# Designing a minibinder against a Geobacteraceae response regulator

The target is a response regulator from Geobacteraceae, or possibly one domain of it.

Target sequence: MDNLSVLLVEDNVDDEWLALRALRKAGMQEVAVVRDGCEAISWLSSAARNVTVLPDLVLLDLKLPKMDGVEVLRKLRSEAATSRLNVVIVSSSEEPHVLATCRSLGVLGCFQKPLTTQSLSSILQLLPGPVEGAVAV

Starting minibinder: SDEEEERNLKLIIRRAVRALAEADDGEEELERKIDEQAYKLAAVFGEDYTLEQVRRMLAAVAKIFISEEKEEVRRIAAKVIEEILEMILAQ

A model of the two together, with the target as the first chain:
């Protein structure tokens, strides 16, 4: 909860700004943004090689230029270094077969745009919690 | 900052109105554009308005633009609607 790192994958300027606003209101100070699927893969691959630190959460739009979000997700799951990343889908439209594919690839959840403080609160509840001092039952 | 946030919120409003004013596709594409802008404006207005209230408002706005074929009248209407929505935001 404290100081979680987030990668936001979003190409639309308004959706990006609205997501960053919601993340800021929730106290997220470590947010990186990438704006297409190829950039997302490059960024996460570099982090996995110890260039930076892997994010605690990836917020992934499905409709992206160059490489769409489903293909990004497939690539992440196919690589051992990124296969266990916490991914949440945030998308403007819902196509049942696409969402089913995302679920089969182990996303934590699928949410509709926009990312709001309410939806972000729900997303954060999906994350594995710290076990320090607290007995998770 | 507060000033930067207000500016960005107003830009989102203006882009939403212009998207509807410039729509010339079929009714299905217009409905999609209404839905797309509605979720953004619902986030702009926060807890004051529900998504359904905002969608209903934008559908009414789109009907104004559909009924006006003259570009100059559509431009004026868009500017008036932008100002009204910005006043609502300021309340």
């Amino acid at each position: 909860m404290d100081n979680l790192s987030v990668l936001l994958v979003e190409d639309n300027v308004d959706d990006e700004w609205l997501a960053l606003r919601a993340l800021r209101k929730a106290g997220m100070q470590e947010v990186a943004v990438v704006r297409d699927g190829c950039e997302a893969i490059s960024w996460l691959s570099s982090a996995a090689r110890n260039v930076t630190v892997l994010p605690d959460l990836v917020l992934l739009d499905l409709k992206l230029p160059k490489m769409d979000g489903v293909e990004v997700l497939r690539k992440l799951r196919s690589e051992a270094a990124t296969s266990r990343l916490n991914v949440v889908i945030v998308s403007s439209s819902e196509e049942p077969h696409v969402l089913a594919t995302c679920r089969s690839l182990g996303v934590l959840g699928c949410f509709q745009k926009p990312l709001t403080t309410q939806s972000l609160s729900s997303i954060l509840q999906l994350l594995p919690g710290p076990v320090e001092g607290a007995v998770a039952v | 900052s507060d000033e930067e946030e207000e500016r960005n919120l107003k830009l989102i409003i203006r882009r939403a109105v212009r998207a509807l004013a410039e729509a010339d596709d079929g009714e299905e594409e217009l409905e999609r554009k209404i839905d797309e802008q509605a979720y953004k404006l619902a986030a702009v207005f926060g807890e004051d308005y529900t998504l359904e209230q905002v969608r209903r408002m934008l559908a009414a706005v789109a009907k104004i633009f559909i009924s006006e074929e003259k570009e100059e009248v559509r431009r004026i209407a868009a500017k008036v609607i932008e100002e009204i929505l910005e006043m609502i935001l300021a309340q």

All structures and binding outcomes here are computer predictions, based on a model's assessment of the interface rather than on measurements.

## Helix 1 near the target's arginines

Round 1 makes the mutation E5D in the starting design, our first reference, and it is predicted to be harmless. In helix 1 of the binder, Glu5 rests against the target's Trp17 and forms a salt bridge with its Arg21. Aspartate is one methylene shorter but carries the same charge, and it keeps the tryptophan contact while pairing with the target's Arg24 instead. One salt bridge apparently substitutes for the other. With nothing gained, the reference keeps Glu5.

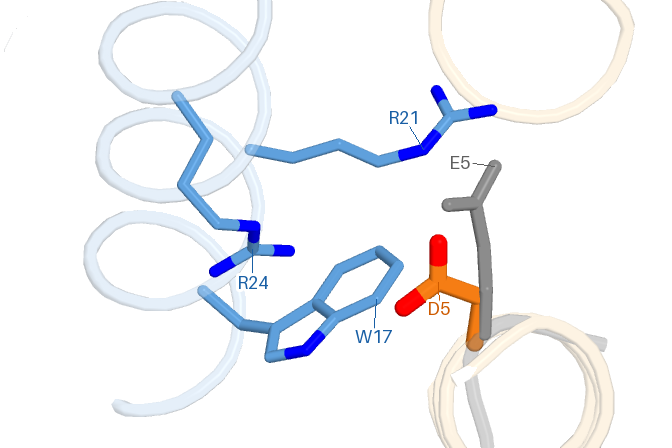
E5D with target residues Trp17, Arg21 and Arg24; in the close-ups the old side chain is gray, the new one orange and the target's residues blue. The close-ups each come from a single predicted structure, whose polar contacts are dashed; the text counts only contacts that most of the models share.

## Helix 2 against the target's Leu18 and Pro114

Round 2 combines Y39L and K40E, and predicted binding is far weaker. In the reference, the binder's Tyr39 lies against the target's loop residues Lys113 and Pro114, while its Lys40 touches the target's Leu18. The pair of mutations removes an aromatic ring and reverses a charge. The model cannot place the variant reliably, so there are no new contacts to examine, and this round alone cannot divide the blame.

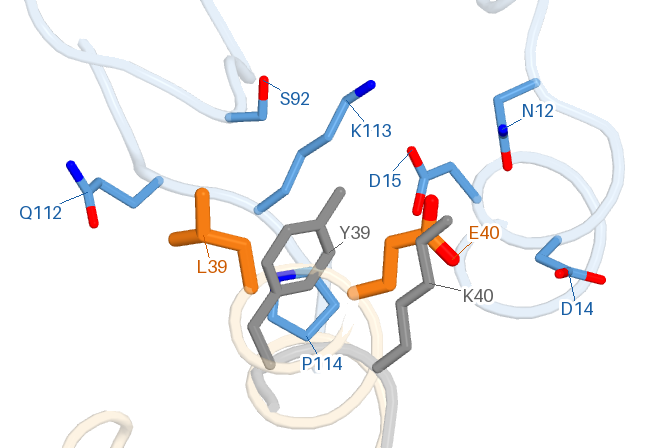
Y39L and K40E laid onto the reference pose, with target residues including Asp15, Lys113 and Pro114.

Round 3 tests K40E alone, which is strongly disfavored by the calculation. The charge reversal is therefore enough to leave the binder without a well-defined position. Lysine offers a long hydrocarbon stem to the target's Leu18, and its positive tip lies in the neighborhood of the target's Asp14 and Asp15. A glutamate would plausibly be repelled by those acids.

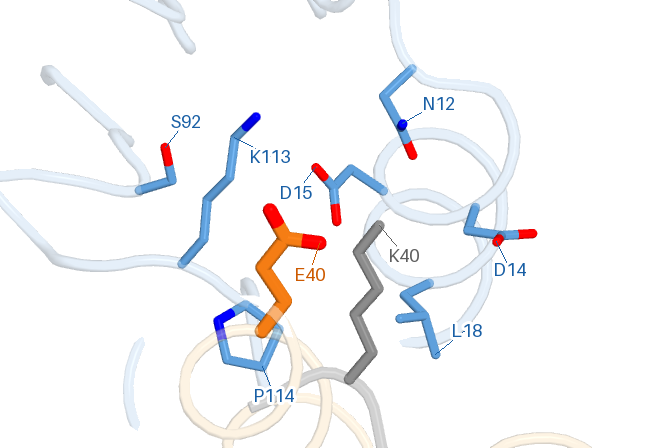
K40E superimposed on the reference pose, with target residues including Asp14, Asp15 and Leu18.

In round 4, Y39E is expected to reduce affinity greatly. The binder loses the broad ring that covered the target's Lys113 and Pro114, and no dependable complex emerges. A carboxylate is costly to strip of water and offers little nonpolar surface, which may make it a poor partner for this loop. The target's Asp15 could add some repulsion.

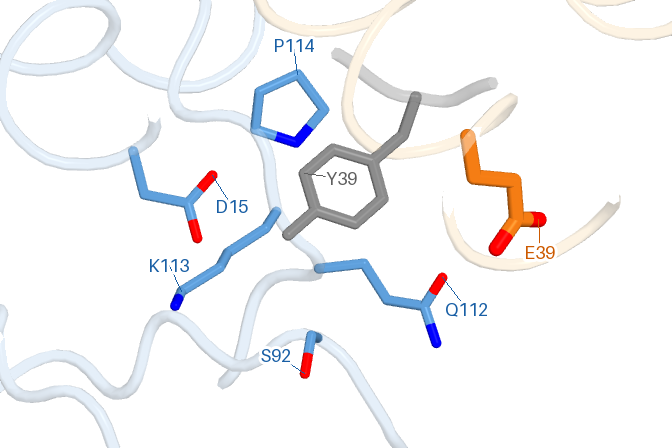
Y39E laid onto the reference pose near the target's Asp15, Ser92, Gln112, Lys113 and Pro114.

Round 5 introduces A43L, one turn further along helix 2, and the modelled interaction gets much weaker. The binder's Ala43 fits against the target's Leu18 and Pro114, and its backbone makes a hydrogen bond to the target's Arg21. With leucine, the arrangement of the two proteins becomes uncertain. The surroundings are hydrophobic, but leucine probably reaches too far for the available space.

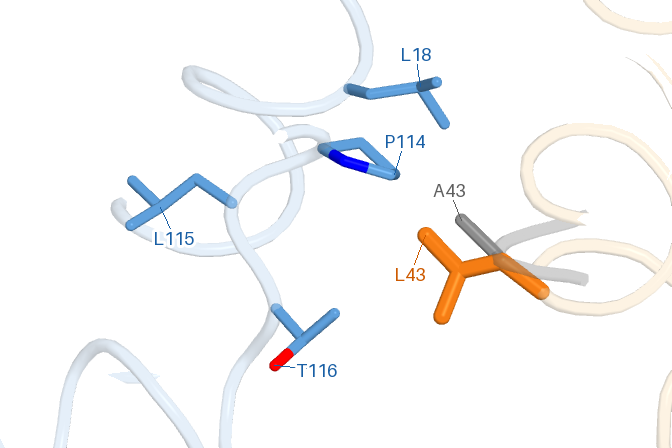
A43L beside the target's Leu18, Pro114, Leu115 and Thr116.

## Helix 1 around the target's Trp17

The mutation in round 6 is N8F, which is predicted to be very harmful. The binder's Asn8 sits against the target's Trp17. One might expect phenylalanine to stack on that tryptophan, yet the model finds no convincing way to dock the variant. Stacking needs both room and a suitable angle, and a rigid ring at position 8 may have neither.

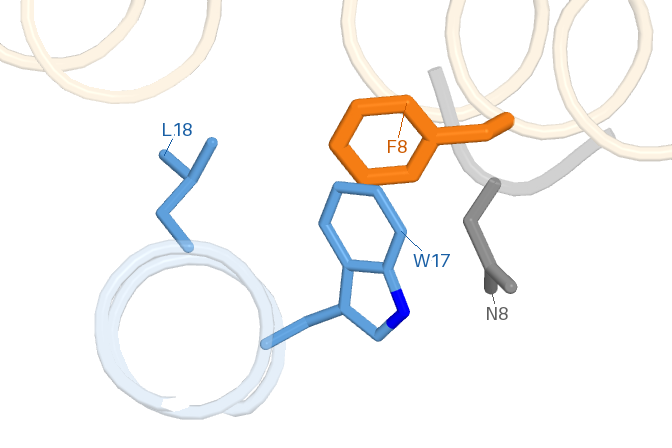
N8F overlaid on the reference pose with the target's Trp17 and Leu18.

Round 7 tries E5Y, and the calculation disfavors it heavily. Tyrosine cannot reproduce the salt bridge from the binder's Glu5 to the target's Arg21, and its own contacts cannot be assigned with confidence. Recall that aspartate is tolerated here. Together, the two rounds suggest that this site needs a negative charge, a modest size, or both.

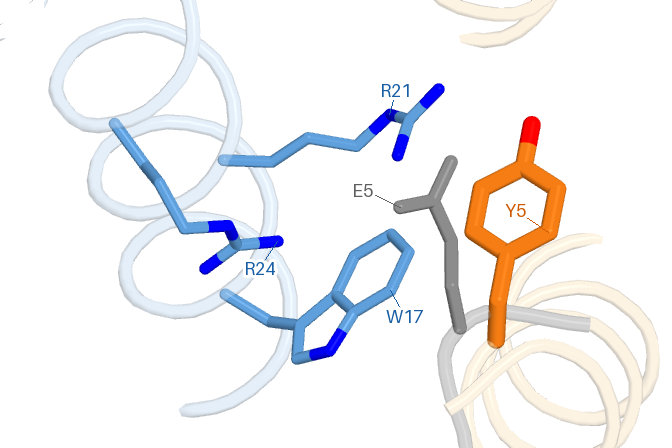
E5Y with the target's Trp17, Arg21 and Arg24.

With L9R in round 8, predicted binding is about the same. The binder's Leu9 touches the target's Trp17, whereas arginine gives up that contact and brings a positive charge close to the target's Arg21. Elsewhere, the binder's Arg15 gains a contact with the target's Val13. That gain may offset the apparent costs, though the contacts do not fully explain the tolerance. Leu9 stays in the reference.

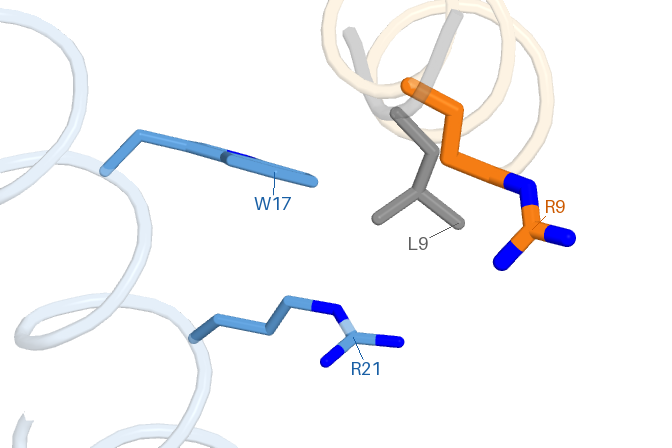
L9R next to the target's Trp17 and Arg21.

Round 9 pairs L9W with I12H, a combination expected to reduce affinity sharply. In the reference, the binder's Leu9 meets the target's Trp17, and its Ile12 spans the target's Asp14, Trp17 and Leu18. The variant has no trustworthy placement. A polar histidine may suit that largely nonpolar patch poorly, or the new tryptophan may crowd the target's own, but neither mutation is tested alone.

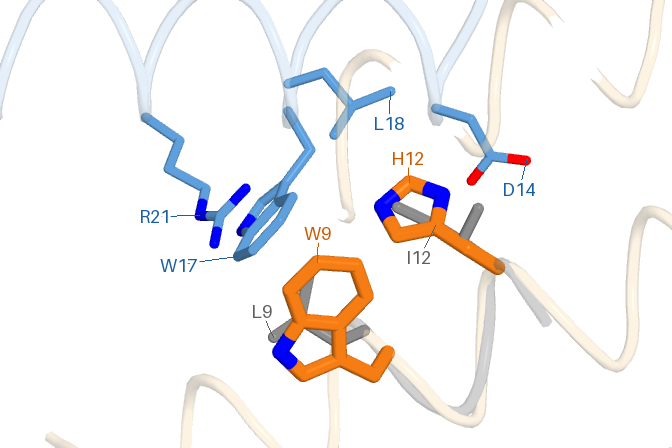
L9W and I12H laid onto the reference pose with the target's Asp14, Trp17, Leu18 and Arg21.

## Along helices 1 and 2

Round 10 makes A43P, and predicted binding is much weaker. The contacts of the binder's Ala43 with the target's Leu18, Pro114 and Arg21 give way to a complex the model cannot settle. Proline is compact and nonpolar, but it lacks the amide hydrogen that helical hydrogen bonding uses. It probably distorts helix 2 just where the backbone approaches the target.

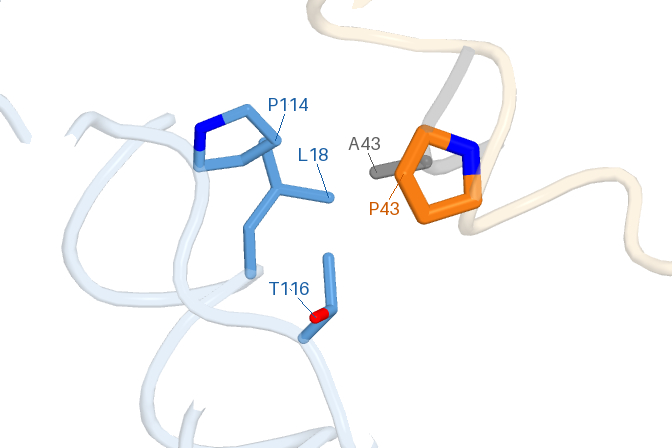
A43P beside the target's Leu18, Pro114 and Thr116.

Round 11 combines N8Q and E31K, and the modelled interaction gets much stronger. The binder's Gln8 lies against the target's Trp17, as asparagine did, while position 31 in helix 2 has no lasting contact with the target before or after. The binder as a whole shifts. Its Glu5 now nestles against the target's Arg21, its Glu36 hydrogen bonds to the target's Ser92, and its Tyr39 reaches the target's Gln112. In exchange, close packing is lost between binder Arg15 and target Asp14, and between binder Ala43 and target Leu18.

Glutamine keeps the amide and adds a flexible methylene, which may allow a better seating. Lys31 might instead act through the binder's overall charge or its helix stability. Since the two effects are not separated, credit belongs to the pair, and both mutations enter the new reference.

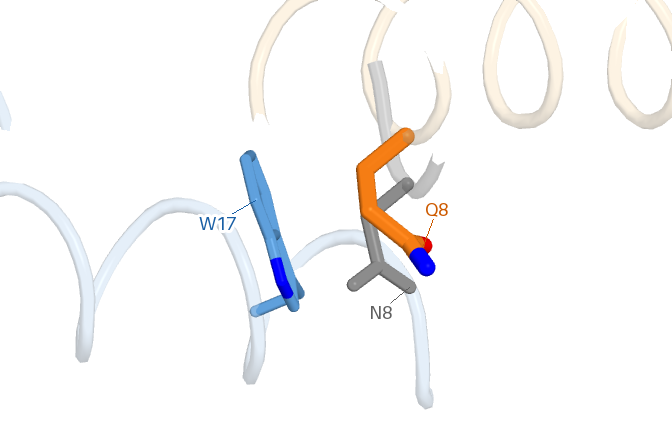
N8Q with the target's Trp17.

Round 12 applies Q8L and L9H to this reference, and the pair is predicted to be highly harmful. The binder's Gln8 and Leu9 both touch the target's Trp17, and their replacements leave no reliable docking geometry. The mutations invert the local pattern, making position 8 nonpolar and position 9 polar. The tryptophan's surroundings may suit the earlier order, although either mutation could account for the whole loss.

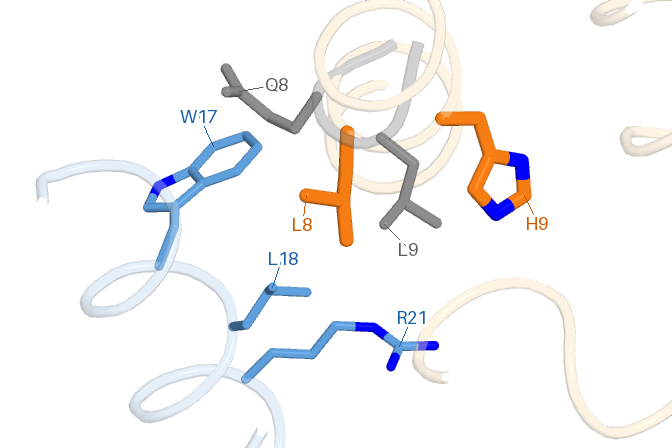
Q8L and L9H with the target's Trp17, Leu18 and Arg21.

## Helix 2 and the loop that follows it

In round 13, the calculation weighs Y49N and strongly disfavors it. Tyr49 lies in a binder loop and only grazes the target's Arg21, yet the asparagine variant cannot be positioned with any certainty. So slight a contact does not explain the result. The ring may help hold the binder's own structure in shape.

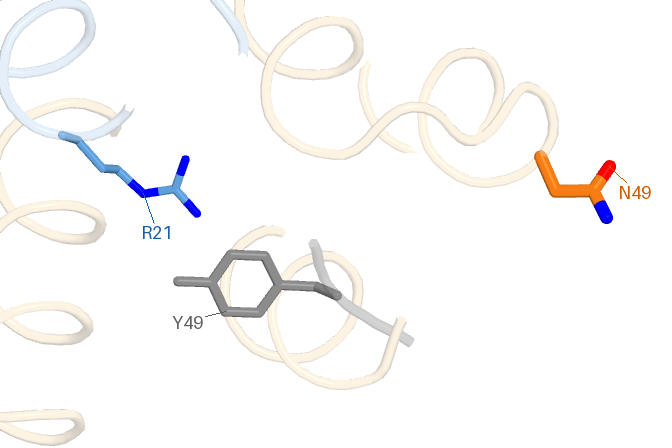
Y49N superimposed on the reference pose with the target's Arg21.

Round 14 introduces A43V, which is expected to enhance affinity. Valine keeps alanine's contact with the target's Pro114, while the binder's Glu47 loses its close packing against the target's Thr117. No new partner appears, so the gain may come from a snugger fit against the proline. Valine adds nonpolar surface without leucine's reach or proline's disruption of the backbone. Note, however, that those two were tested before the binder shifted in round 11, so the comparison is imperfect. Val43 joins the reference.

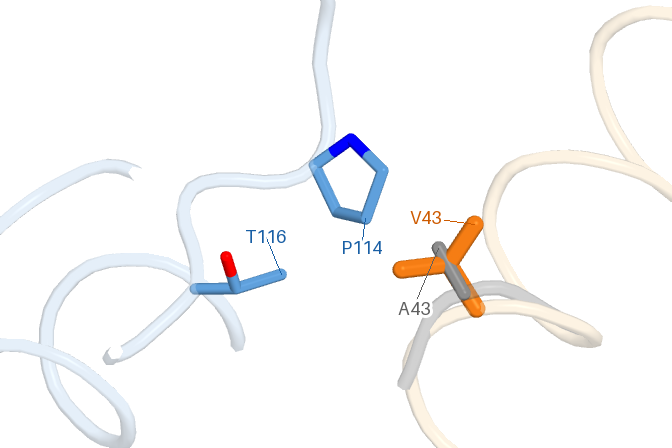
A43V beside the target's Pro114 and Thr116.

Round 15 tests Y39R, and the modelled interaction is essentially unchanged. The binder's Tyr39 leans on the target's Gln112, and arginine hydrogen bonds to that residue instead. The binder's Arg15 regains its packing against the target's Asp14. Against this, the hydrogen bond from binder Glu36 to target Ser92 disappears, as does the packing of binder Glu5 and Lys40 against target Arg21 and Pro114, respectively.

These changes seem to cancel. Unlike the glutamate tried in the starting design, arginine shares tyrosine's length, flat end group and ability to donate a hydrogen bond, which may explain why it is tolerated. The reference retains Tyr39.

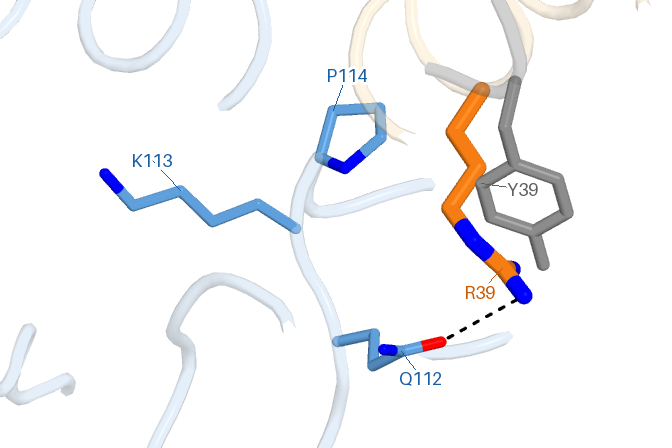
Y39R with the target's Gln112, Lys113 and Pro114.

## Behind the contact surface

Round 16 pairs D25E with I81L, and predicted binding is far weaker. Neither Asp25, in a binder loop, nor Ile81, in its helix 4, touches the target consistently, and both substitutions are conservative. Even so, the model no longer arrives at a well-defined complex. The contacts offer no explanation, though an effect on the binder's fold is possible. Neither mutation is kept.

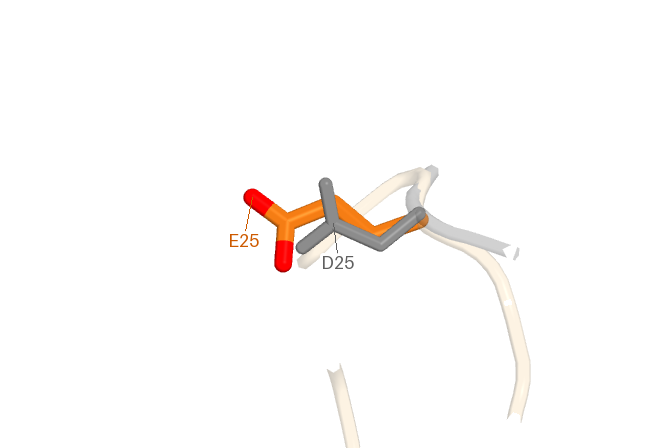
D25E laid onto the reference pose, with no target residue near enough to draw.

## The interface as a whole

The best design is the one from round 14, carrying N8Q, E31K and A43V. Its predicted binding is far stronger than that of the starting design, and its interface is modelled with confidence.

Final minibinder: SDEEEERQLKLIIRRAVRALAEADDGEEELKRKIDEQAYKLAVVFGEDYTLEQVRRMLAAVAKIFISEEKEEVRRIAAKVIEEILEMILAQ

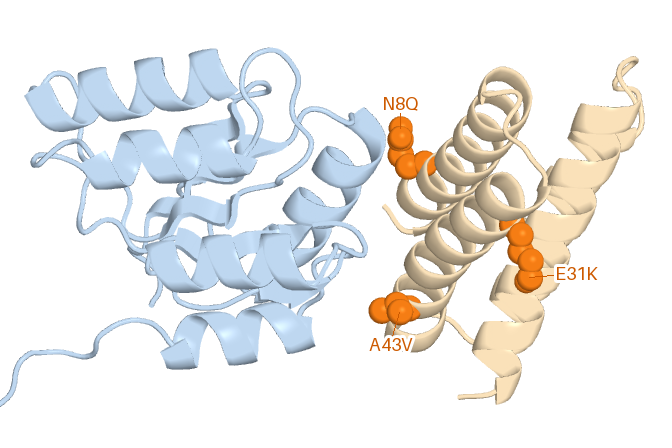
The whole final complex, with the target pale blue, the binder pale orange and the side chains that differ from the start as orange spheres.

On helix 1, the predictions favor nonaromatic side chains gathered around the target's Trp17. These are an acid at binder position 5 to pair with a target arginine, glutamine at 8 (favored together with Lys31), and leucine at 9, where arginine is also tolerated. The binder's Ile12 extends this patch to the target's Leu18, and its Arg15 forms a salt bridge with the target's Asp14.

On helix 2, they favor tyrosine or arginine at 39, facing the target's Gln112, and lysine at 40, which in the final model pairs with the target's Asp15. Compact nonpolar residues cover the target's hydrophobic patch, with binder Val43 on Pro114 and binder Val44 on both Leu18 and Pro114. Polar links complete the interface, although none of the following is tested by mutation: binder Glu36 to target Ser92, binder Glu47 to target Thr117, and binder Asp48 to target Arg21 and Lys25.

The calculations disfavor acids at binder positions 39 and 40, aromatic rings at 5 and 8, and leucine or proline at 43. They also favor keeping Tyr49 and leaving the Asp25 and Ile81 pair alone, even though these binder residues have little or no contact with the target.